Interviewer: The target is a DUF3892 domain-containing protein from Oerskovia: MPFIRAIRTMQLDPDSEDEHPSGEPVEHLVAVLHSVTTTGTTTATSVVGVHRRIMAGERFRTFDERNHHQADVVARTDHHGHRALSTTVDGRTSDHLWRLPRF

The starting nanobody is: EVQLVESGGGLVQPGGSLTLSCAASGFTVSSYIMAWYRQAPGKKRELVAAIFLDGDTAYMDSVKGRFTISRDNAKNSVYLQMNSLRAEDTAVYYCARISPTRFDVLSWGQGTLVTVSS

Computed backbone of the complex, before any changes:
Amino acid sequence: MPFIRAIRTMQLDPDSEDEHPSGEPVEHLVAVLHSVTTTGTTTATSVVGVHRRIMAGERFRTFDERNHHQADVVARTDHHGHRALSTTVDGRTSDHLWRLPRF
Amino acid sequence: EVQLVESGGGLVQPGGSLTLSCAASGFTVSSYIMAWYRQAPGKKRELVAAIFLDGDTAYMDSVKGRFTISRDNAKNSVYLQMNSLRAEDTAVYYCARISPTRFDVLSWGQGTLVTVSS
């Protein structure tokens, strides 16, 4: 079970004039660093790659080294139809994925 | 010795297309994450597109649907097809070899200039 320990994001295109709902991130997730243990060597994988592996039955969790918090990673489709990831804690949607360190 | 040699840059009108090529030597492109970055004057170099070991790709939002990164393992080369070009795409474009474990850039090419202007 891989642990996602860091995320790589990109900002939304300024020219698209972010008509963005309050509270939604202005950045989008492109890749993650994950590892077999809560420490140790990571692997960089695209968001689409993680989504595919979850849909195939693999389980991912997040792990934040700073506070030892974890969450379950869920594959989802965003409102534009793109593959995306979210996190849950005790079955409830959490923003834990977005609180991880950036790389 | 590792080398990345970009080509295909030039001057193009808005709405036009260009194909950038990156010929790699000294390593096998399929063993690394390969990417294109760009740097406009006065701005930081930014990731444009990446192709992962398994062939999955990632793009910055402003180029999604217009740009396509691809890899030809037989030619040990990576390409960036750029369609529907805009003035904002004007930059020096760099090919990069990226660590599959840390996502840090191990090697840069010299860059190829793309200018989009009427």
């Amino acid at each position: 079970m891989p642990f996602i320990r860091a995320i790589r994001t990109m900002q939304l295109d300024p020219d698209s004039e972010d008509e963005h709902p309050s509270g939604e991130p202005v950045e989008h997730l492109v890749a993650v660093l994950h590892s077999v243990t809560t420490t140790g060597t990571t692997t960089a994988t695209s968001v689409v790659g993680v989504h595919r592996r979850i849909m195939a039955g693999e389980r991912f969790r997040t792990f934040d080294e700073r506070n030892h918090h974890q969450a379950d990673v869920v594959a989802r489709t965003d409102h534009h139809g793109h593959r995306a990831l979210s996190t849950t804690v005790d079955g409830r949607t959490s923003d834990h994925l977005w609180r991880l360190p950036r790389f | 010795e590792v080398q990345l040699v970009e080509s295909g840059g030039g001057l193009v009108q808005p709405g036009g297309s260009l194909t950038l090529s990156c010929a790699a030597s000294g390593f096998t492109v399929s063993s690394y994450i390969m990417a294109w970055y760009r740097q406009a004057p006065g701005k930081k170099r930014e990731l444009v597109a990446a192709i992962f070991l398994d062939g999955d790709t990632a793009y910055m939002d402003s180029v999604k649907g217009r740009f396509t990164i691809s890899r030809d393992n037989a030619k040990n080369s990576v390409y960036l097809q750029m369609n529907s070009l805009r003035a904002e795409d004007t930059a020096v474009y760099y090919c990069a070899r990226i660590s599959p474990t840390r996502f840090d850039v191990l090697s840069w090419g010299q860059g190829t200039l793309v200018t989009v202007s009427s």

All structures and binding effects here are computed predictions, not experimental measurements.

With each chain numbered sequentially, what does binder Phe52 to Asn do?

Designer: Phe52, in CDR2, lies against the target's strand residues Ala31, Ala44, Thr45 and Ser46. The predicted effect is strongly negative. No reliable pose emerges, probably because a small polar amide cannot cover that patch.

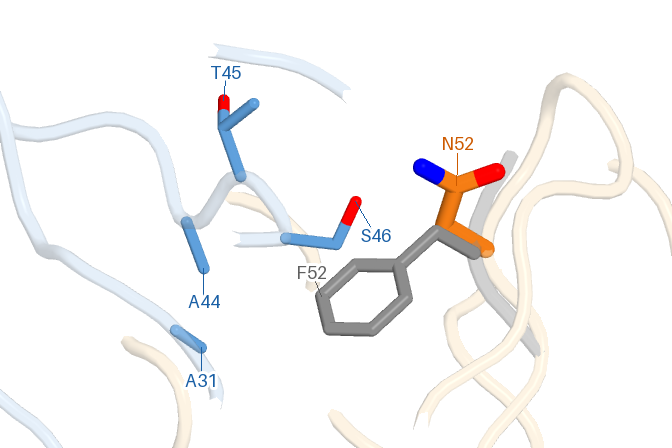
Phe52 (gray) to Asn (orange), overlaid on the earlier pose, with target Ala31, Ala44, Thr45 and Ser46 in blue. Throughout, dashed lines are the polar contacts of just the one model drawn; the text counts only contacts that most of the models share.

Interviewer: And binder Phe103 to Met, in CDR3?

Designer: That ring touches Arg8, Ala44 and the target's own Phe103. The variant is predicted to bind far worse. Its placement is uncertain; in this version of the loop, a flexible chain may not replace the ring's packing.

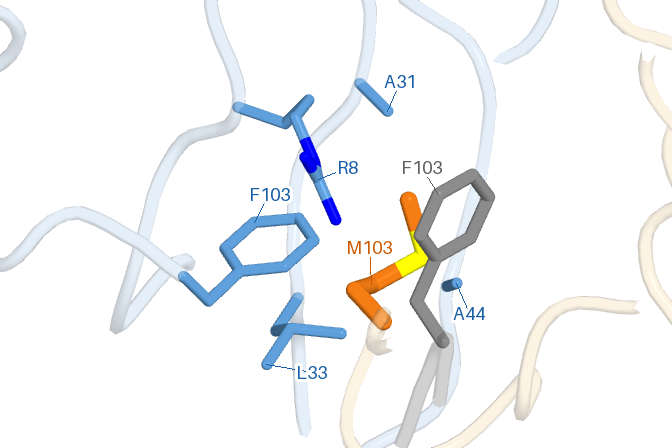
Binder Phe103 to Met, near target Arg8, Ala44 and Phe103.

Interviewer: What if binder Asp54 to Thr accompanies Phe103 to Met?

Designer: Asp54, in CDR2, has no steady partner here, while Phe103 has the contacts just described. The pair is predicted to be highly deleterious, with no dependable pose. The methionine alone does similar damage, so threonine's own effect is unclear.

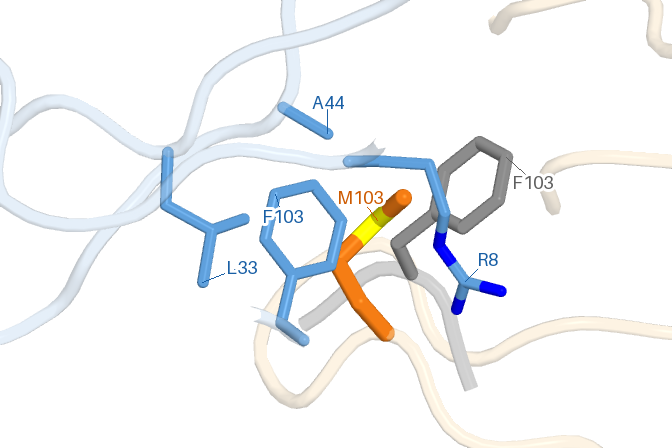
Binder Phe103 to Met, beside target Arg8, Leu33, Ala44 and Phe103.

Interviewer: How about binder Phe52 to Thr with Phe103 to Ile?

Designer: These rings cover neighboring patches that share target Ala44. The variant is expected to be a much weaker binder. It finds no convincing position, perhaps because short, branched side chains fill both sites poorly.

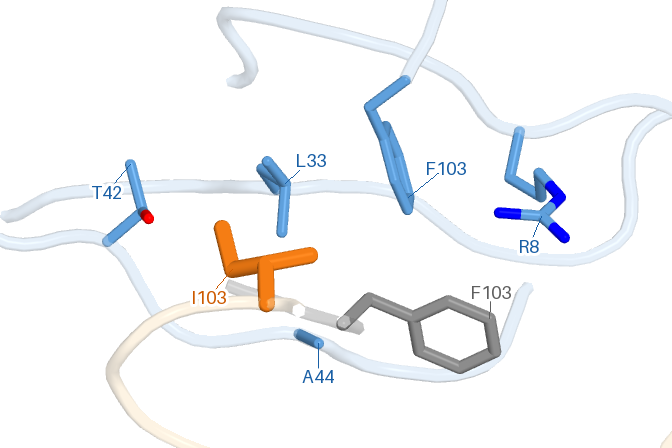
Binder Phe103 to Ile, overlaid on the earlier pose near target Arg8, Ala44 and Phe103.

Interviewer: What about binder Phe52 to Met?

Designer: This replaces the ring over target Ala31 and Ala44 to Ser46, and the predicted effect is sharply negative. No pose is trustworthy. Methionine is also hydrophobic, so the ring's flat shape probably matters.

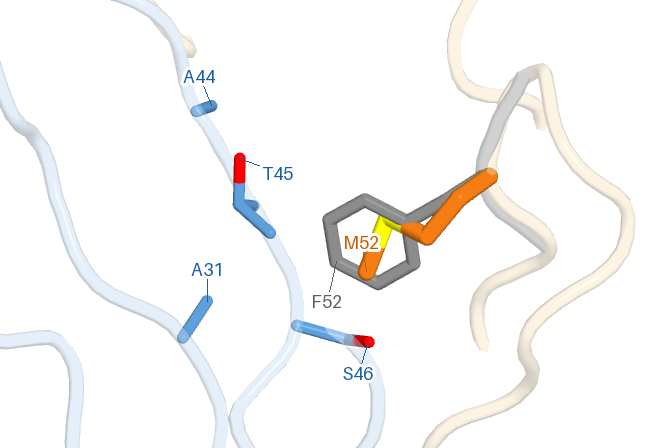
Phe52 to Met, overlaid on the earlier pose by target Ala31, Ala44, Thr45 and Ser46.

Interviewer: And binder Phe103 to Glu?

Designer: The ring sits against target Arg8, Ala44 and Phe103. Glutamate is predicted to bind much worse, without a settled pose. Burying a charge there plausibly costs more than pairing with Arg8 could repay.

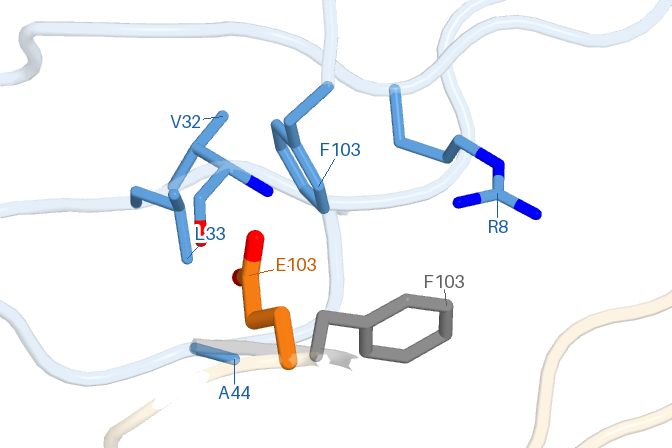
Binder Phe103 to Glu, overlaid on the earlier pose near target Arg8, Ala44 and Phe103.

Interviewer: What happens with binder Arg102 to Asn?

Designer: This CDR3 arginine only grazes target Leu33 and Phe103. The predicted effect is strongly positive, making this the best design so far. Asparagine brushes the same residues plus target Thr42, while binder Phe103 loses its packing against target Ala44. The contacts don't explain the gain, though removing a bulky charge beside hydrophobic residues may help.

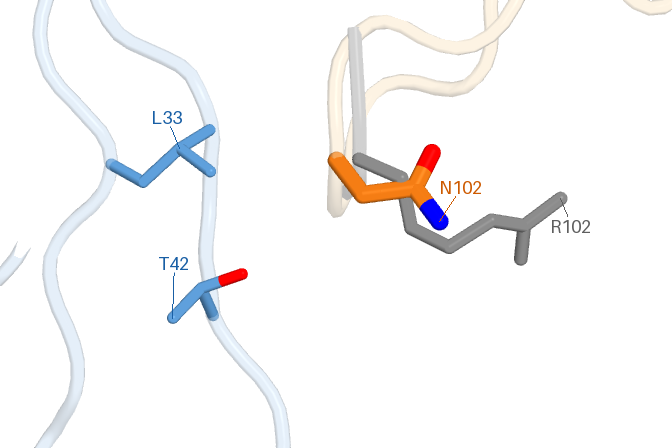
Arg102 to Asn, with target Leu33 and Thr42.

Interviewer: Keeping Asn102, what do binder Phe52 to His and Tyr59 to Ser do?

Designer: Phe52 covers its strand patch, and Tyr59, also in CDR2, skims target Met10, His28 and Val30. Together they are predicted to be severely deleterious. No reliable pose remains. Histidine's smaller, more polar ring is a likely cause, but this step doesn't isolate it.

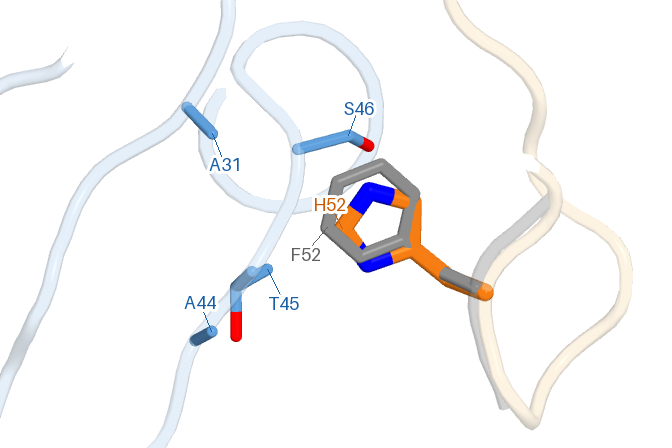
Phe52 to His, overlaid on the earlier pose by target Ala31, Ala44, Thr45 and Ser46.

Interviewer: And binder Ile98 to Leu with Phe103 to Met?

Designer: Ile98, in CDR3, has no steady target contact; binder Phe103 now touches target Arg8 and Phe103. This variant is expected to be a stronger binder, and both mutations are kept. Met103 rests against target Ala44 and Phe103, Leu98 still has no steady partner, and binder Asp56 gains packing against target Gly49. Since methionine fares badly in the starting loop, its fit probably depends on Asn102, Leu98 or both.

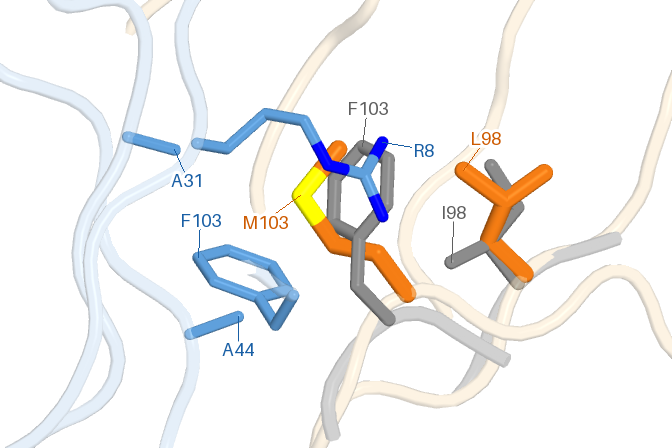
Binder Phe103 to Met and Ile98 to Leu, with target Arg8, Ala31, Ala44 and Phe103.

Interviewer: What does binder Phe52 to Tyr do on that background?

Designer: Phe52 still covers target Ala31, Ala44, Thr45 and Ser46. The variant is predicted to bind far worse and cannot be placed reliably. Tyrosine adds only a hydroxyl, suggesting the site lacks room or a partner for it.

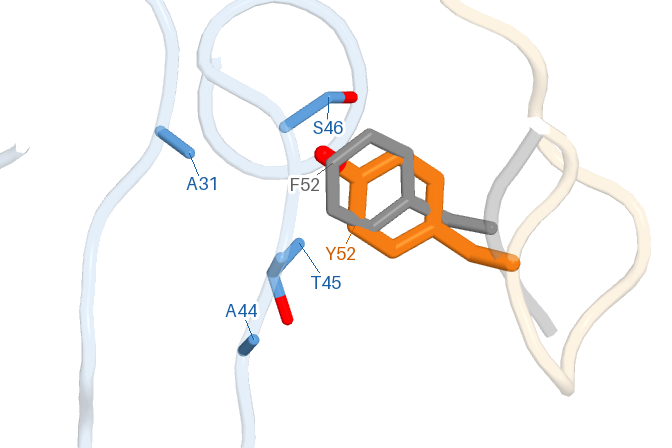
Phe52 to Tyr, against target Ala31, Ala44, Thr45 and Ser46.

Interviewer: How about binder Ala58 to Ile?

Designer: This CDR2 alanine hardly reaches target Val30. The mutation is predicted to be beneficial and joins the best design so far. Isoleucine packs against that valine, probably filling a hydrophobic gap. Binder Asp56 gains a hydrogen bond to target Ser46, and binder Asp61 gains one to the backbone of target Asp13, though that brings like charges close. Packing is lost between binder Asp56 and target Gly49, and between binder Met60 and target Met10.

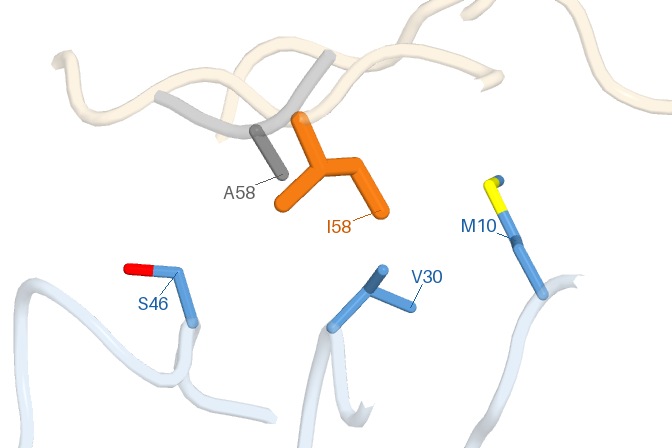
Ala58 to Ile, with target Met10, Val30 and Ser46.

Interviewer: And its neighbor, Tyr59 to Val?

Designer: The tyrosine now just brushes target Met10. The mutation is predicted to be neutral and isn't kept. Valine makes the same glancing contact, so the ring seems to contribute little.

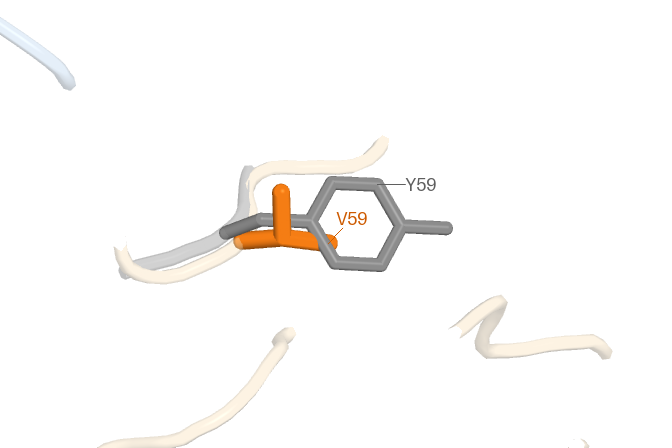
Tyr59 to Val, with no target residue close enough to draw.

Interviewer: What about binder Asp56 to Trp?

Designer: This CDR2 aspartate hydrogen-bonds to target Ser46 and the Gly49 backbone, and forms a salt bridge with target Arg52. Predicted binding is about the same, so aspartate stays. Tryptophan lies against the target's helix at Val48, Gly49 and Arg52. Binder Asp54 loses a salt bridge it has by now formed with Arg52, and binder Met103 loses its packing against target Ala44. The new packing may offset these losses.

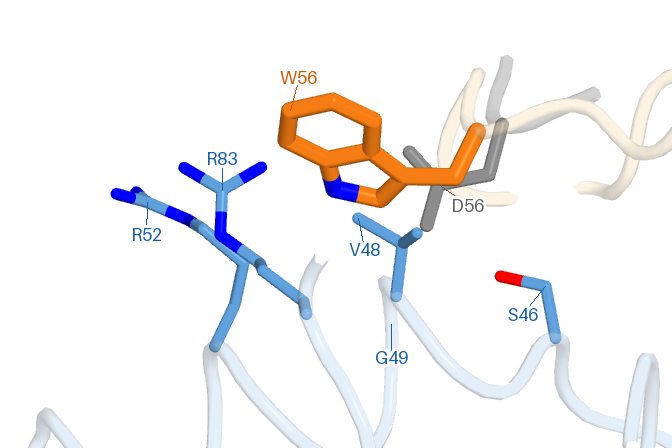
Asp56 to Trp, with target Ser46, Val48, Gly49 and Arg52.

Interviewer: And binder Met103 to Tyr?

Designer: Methionine touches target Ala44 and Phe103. The predicted effect is strongly negative. Tyrosine contacts target Arg8 and Phe103 instead, and binder Asn102 loses packing against target Leu33. Binder Asp61 gains a hydrogen bond to target His28 and escapes the charge of target Asp13, but the bulkier ring may unsettle CDR3 enough to outweigh that.

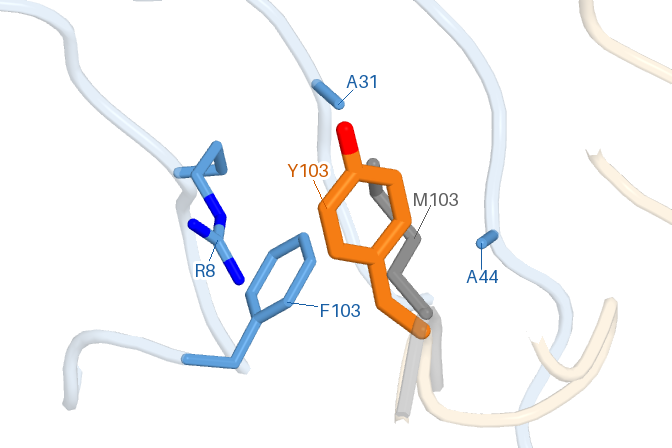
Met103 to Tyr, with target Arg8, Ala31, Ala44 and Phe103.

Interviewer: What do binder Leu53 to Ile and Thr101 to Ser do together?

Designer: Leu53, in CDR2, has no steady partner. Thr101, in CDR3, touches target Thr41 and makes a backbone hydrogen bond to target Thr42. The pair is predicted to be neutral and is left behind. Ile53 gains no contact, while serine loses the packing but keeps the bond, which may matter more.

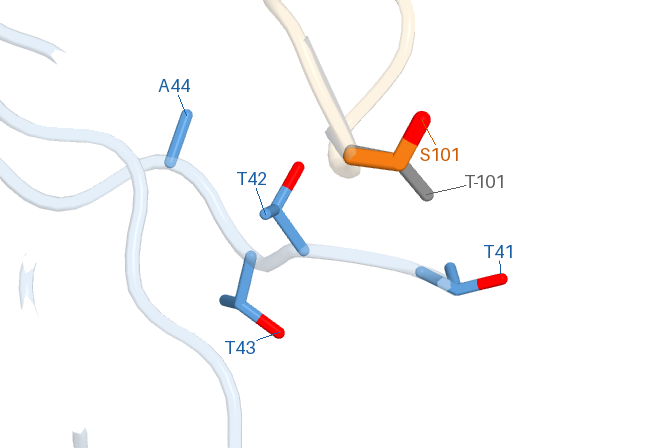
Thr101 to Ser, beside target Thr41, Thr42, Thr43 and Ala44.

Interviewer: And binder Ser31 to Asp, in CDR1, with Leu53 to Ile?

Designer: Neither original residue consistently touches the target. Predicted binding hardly changes, and neither mutation is kept. The replacements also lack steady contacts, which probably explains it.

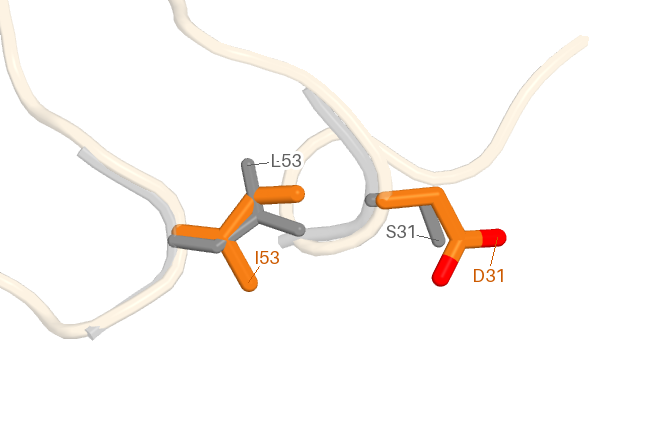
Ser31 to Asp and Leu53 to Ile, with no target residue close enough to draw.

Interviewer: How about binder Asp56 to Gln?

Designer: Aspartate bonds with target Ser46, Gly49 and Arg52. The predicted effect is neutral, so it stays. Glutamine only skims those residues and target Val48, and binder Asp54 loses its salt bridge. This polar network apparently adds little overall, perhaps because water competes for it.

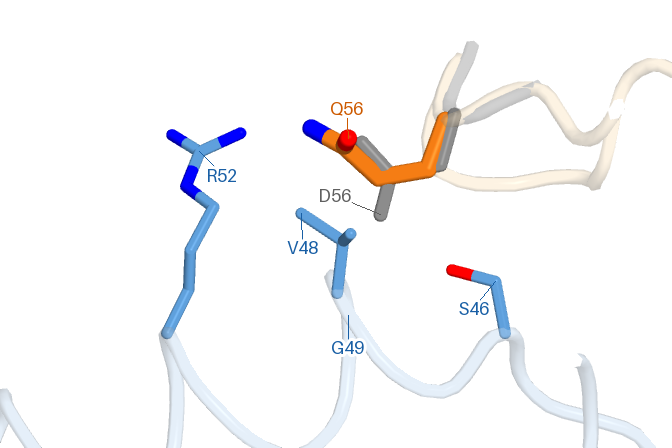
Asp56 to Gln, with target Ser46, Val48, Gly49 and Arg52.

Interviewer: And binder Met103 to Asp?

Designer: Methionine rests on target Ala44 and Phe103. The variant is expected to be a far weaker binder, with no credible pose. As with glutamate, a negative charge probably suits this hydrophobic spot poorly.

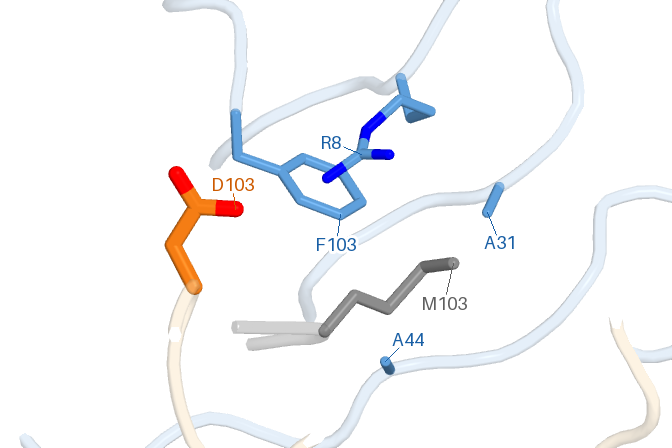
Met103 to Asp, overlaid on the earlier pose near target Arg8, Ala31, Ala44 and Phe103.

Interviewer: What does binder Thr101 to Ser do alone?

Designer: Threonine contacts target Thr41 and Thr42. The variant is predicted to bind about equally well and isn't kept. Again only the backbone hydrogen bond to Thr42 remains, suggesting the methyl group is dispensable.

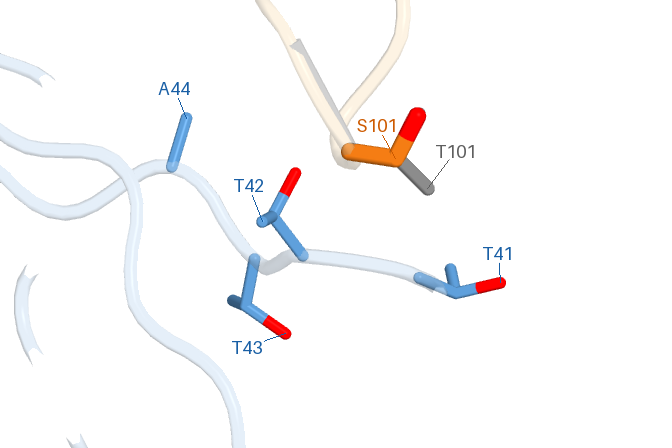
Thr101 to Ser, with target Thr41, Thr42, Thr43 and Ala44.

Interviewer: Which design is best overall?

Designer: The one carrying Ala58 to Ile, Ile98 to Leu, Arg102 to Asn and Phe103 to Met, which is predicted to bind far better than the start: EVQLVESGGGLVQPGGSLTLSCAASGFTVSSYIMAWYRQAPGKKRELVAAIFLDGDTIYMDSVKGRFTISRDNAKNSVYLQMNSLRAEDTAVYYCARLSPTNMDVLSWGQGTLVTVSS

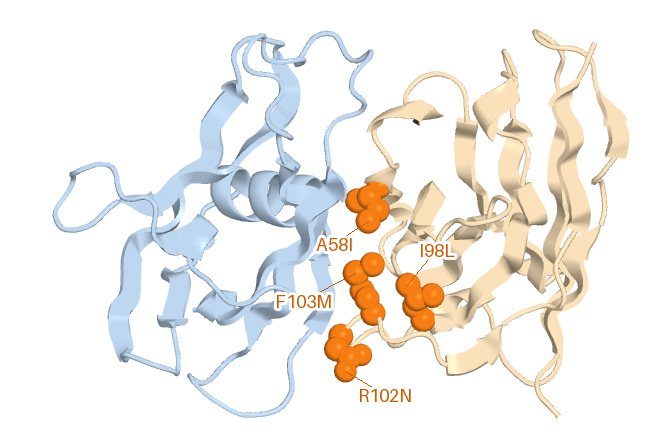
The final complex, with the target pale blue, the binder pale orange and the mutated side chains as orange spheres.

Interviewer: What does this target want from a binder?

Designer: The predictions favor closely fitted hydrophobic packing on its strands. Binder position 52 needs phenylalanine over target Ala31 and Ala44 to Ser46; every variant replacing it, even with tyrosine, is predicted to bind far worse. Isoleucine suits binder position 58, against target Val30. In CDR3, they favor asparagine over arginine at 102 and, alongside Asn102 and Leu98, methionine at 103, where acidic residues and tyrosine are best avoided.

Binder Pro100 and Thr101 supply backbone hydrogen bonds to target Ala44 and Thr42, while framework Leu47 and Asp61 touch target Met10, Leu12 and Asp13. Binder positions 31, 53, 56, 59 and 101 accept certain substitutions with little predicted change, leaving freedom around the more demanding hydrophobic contacts.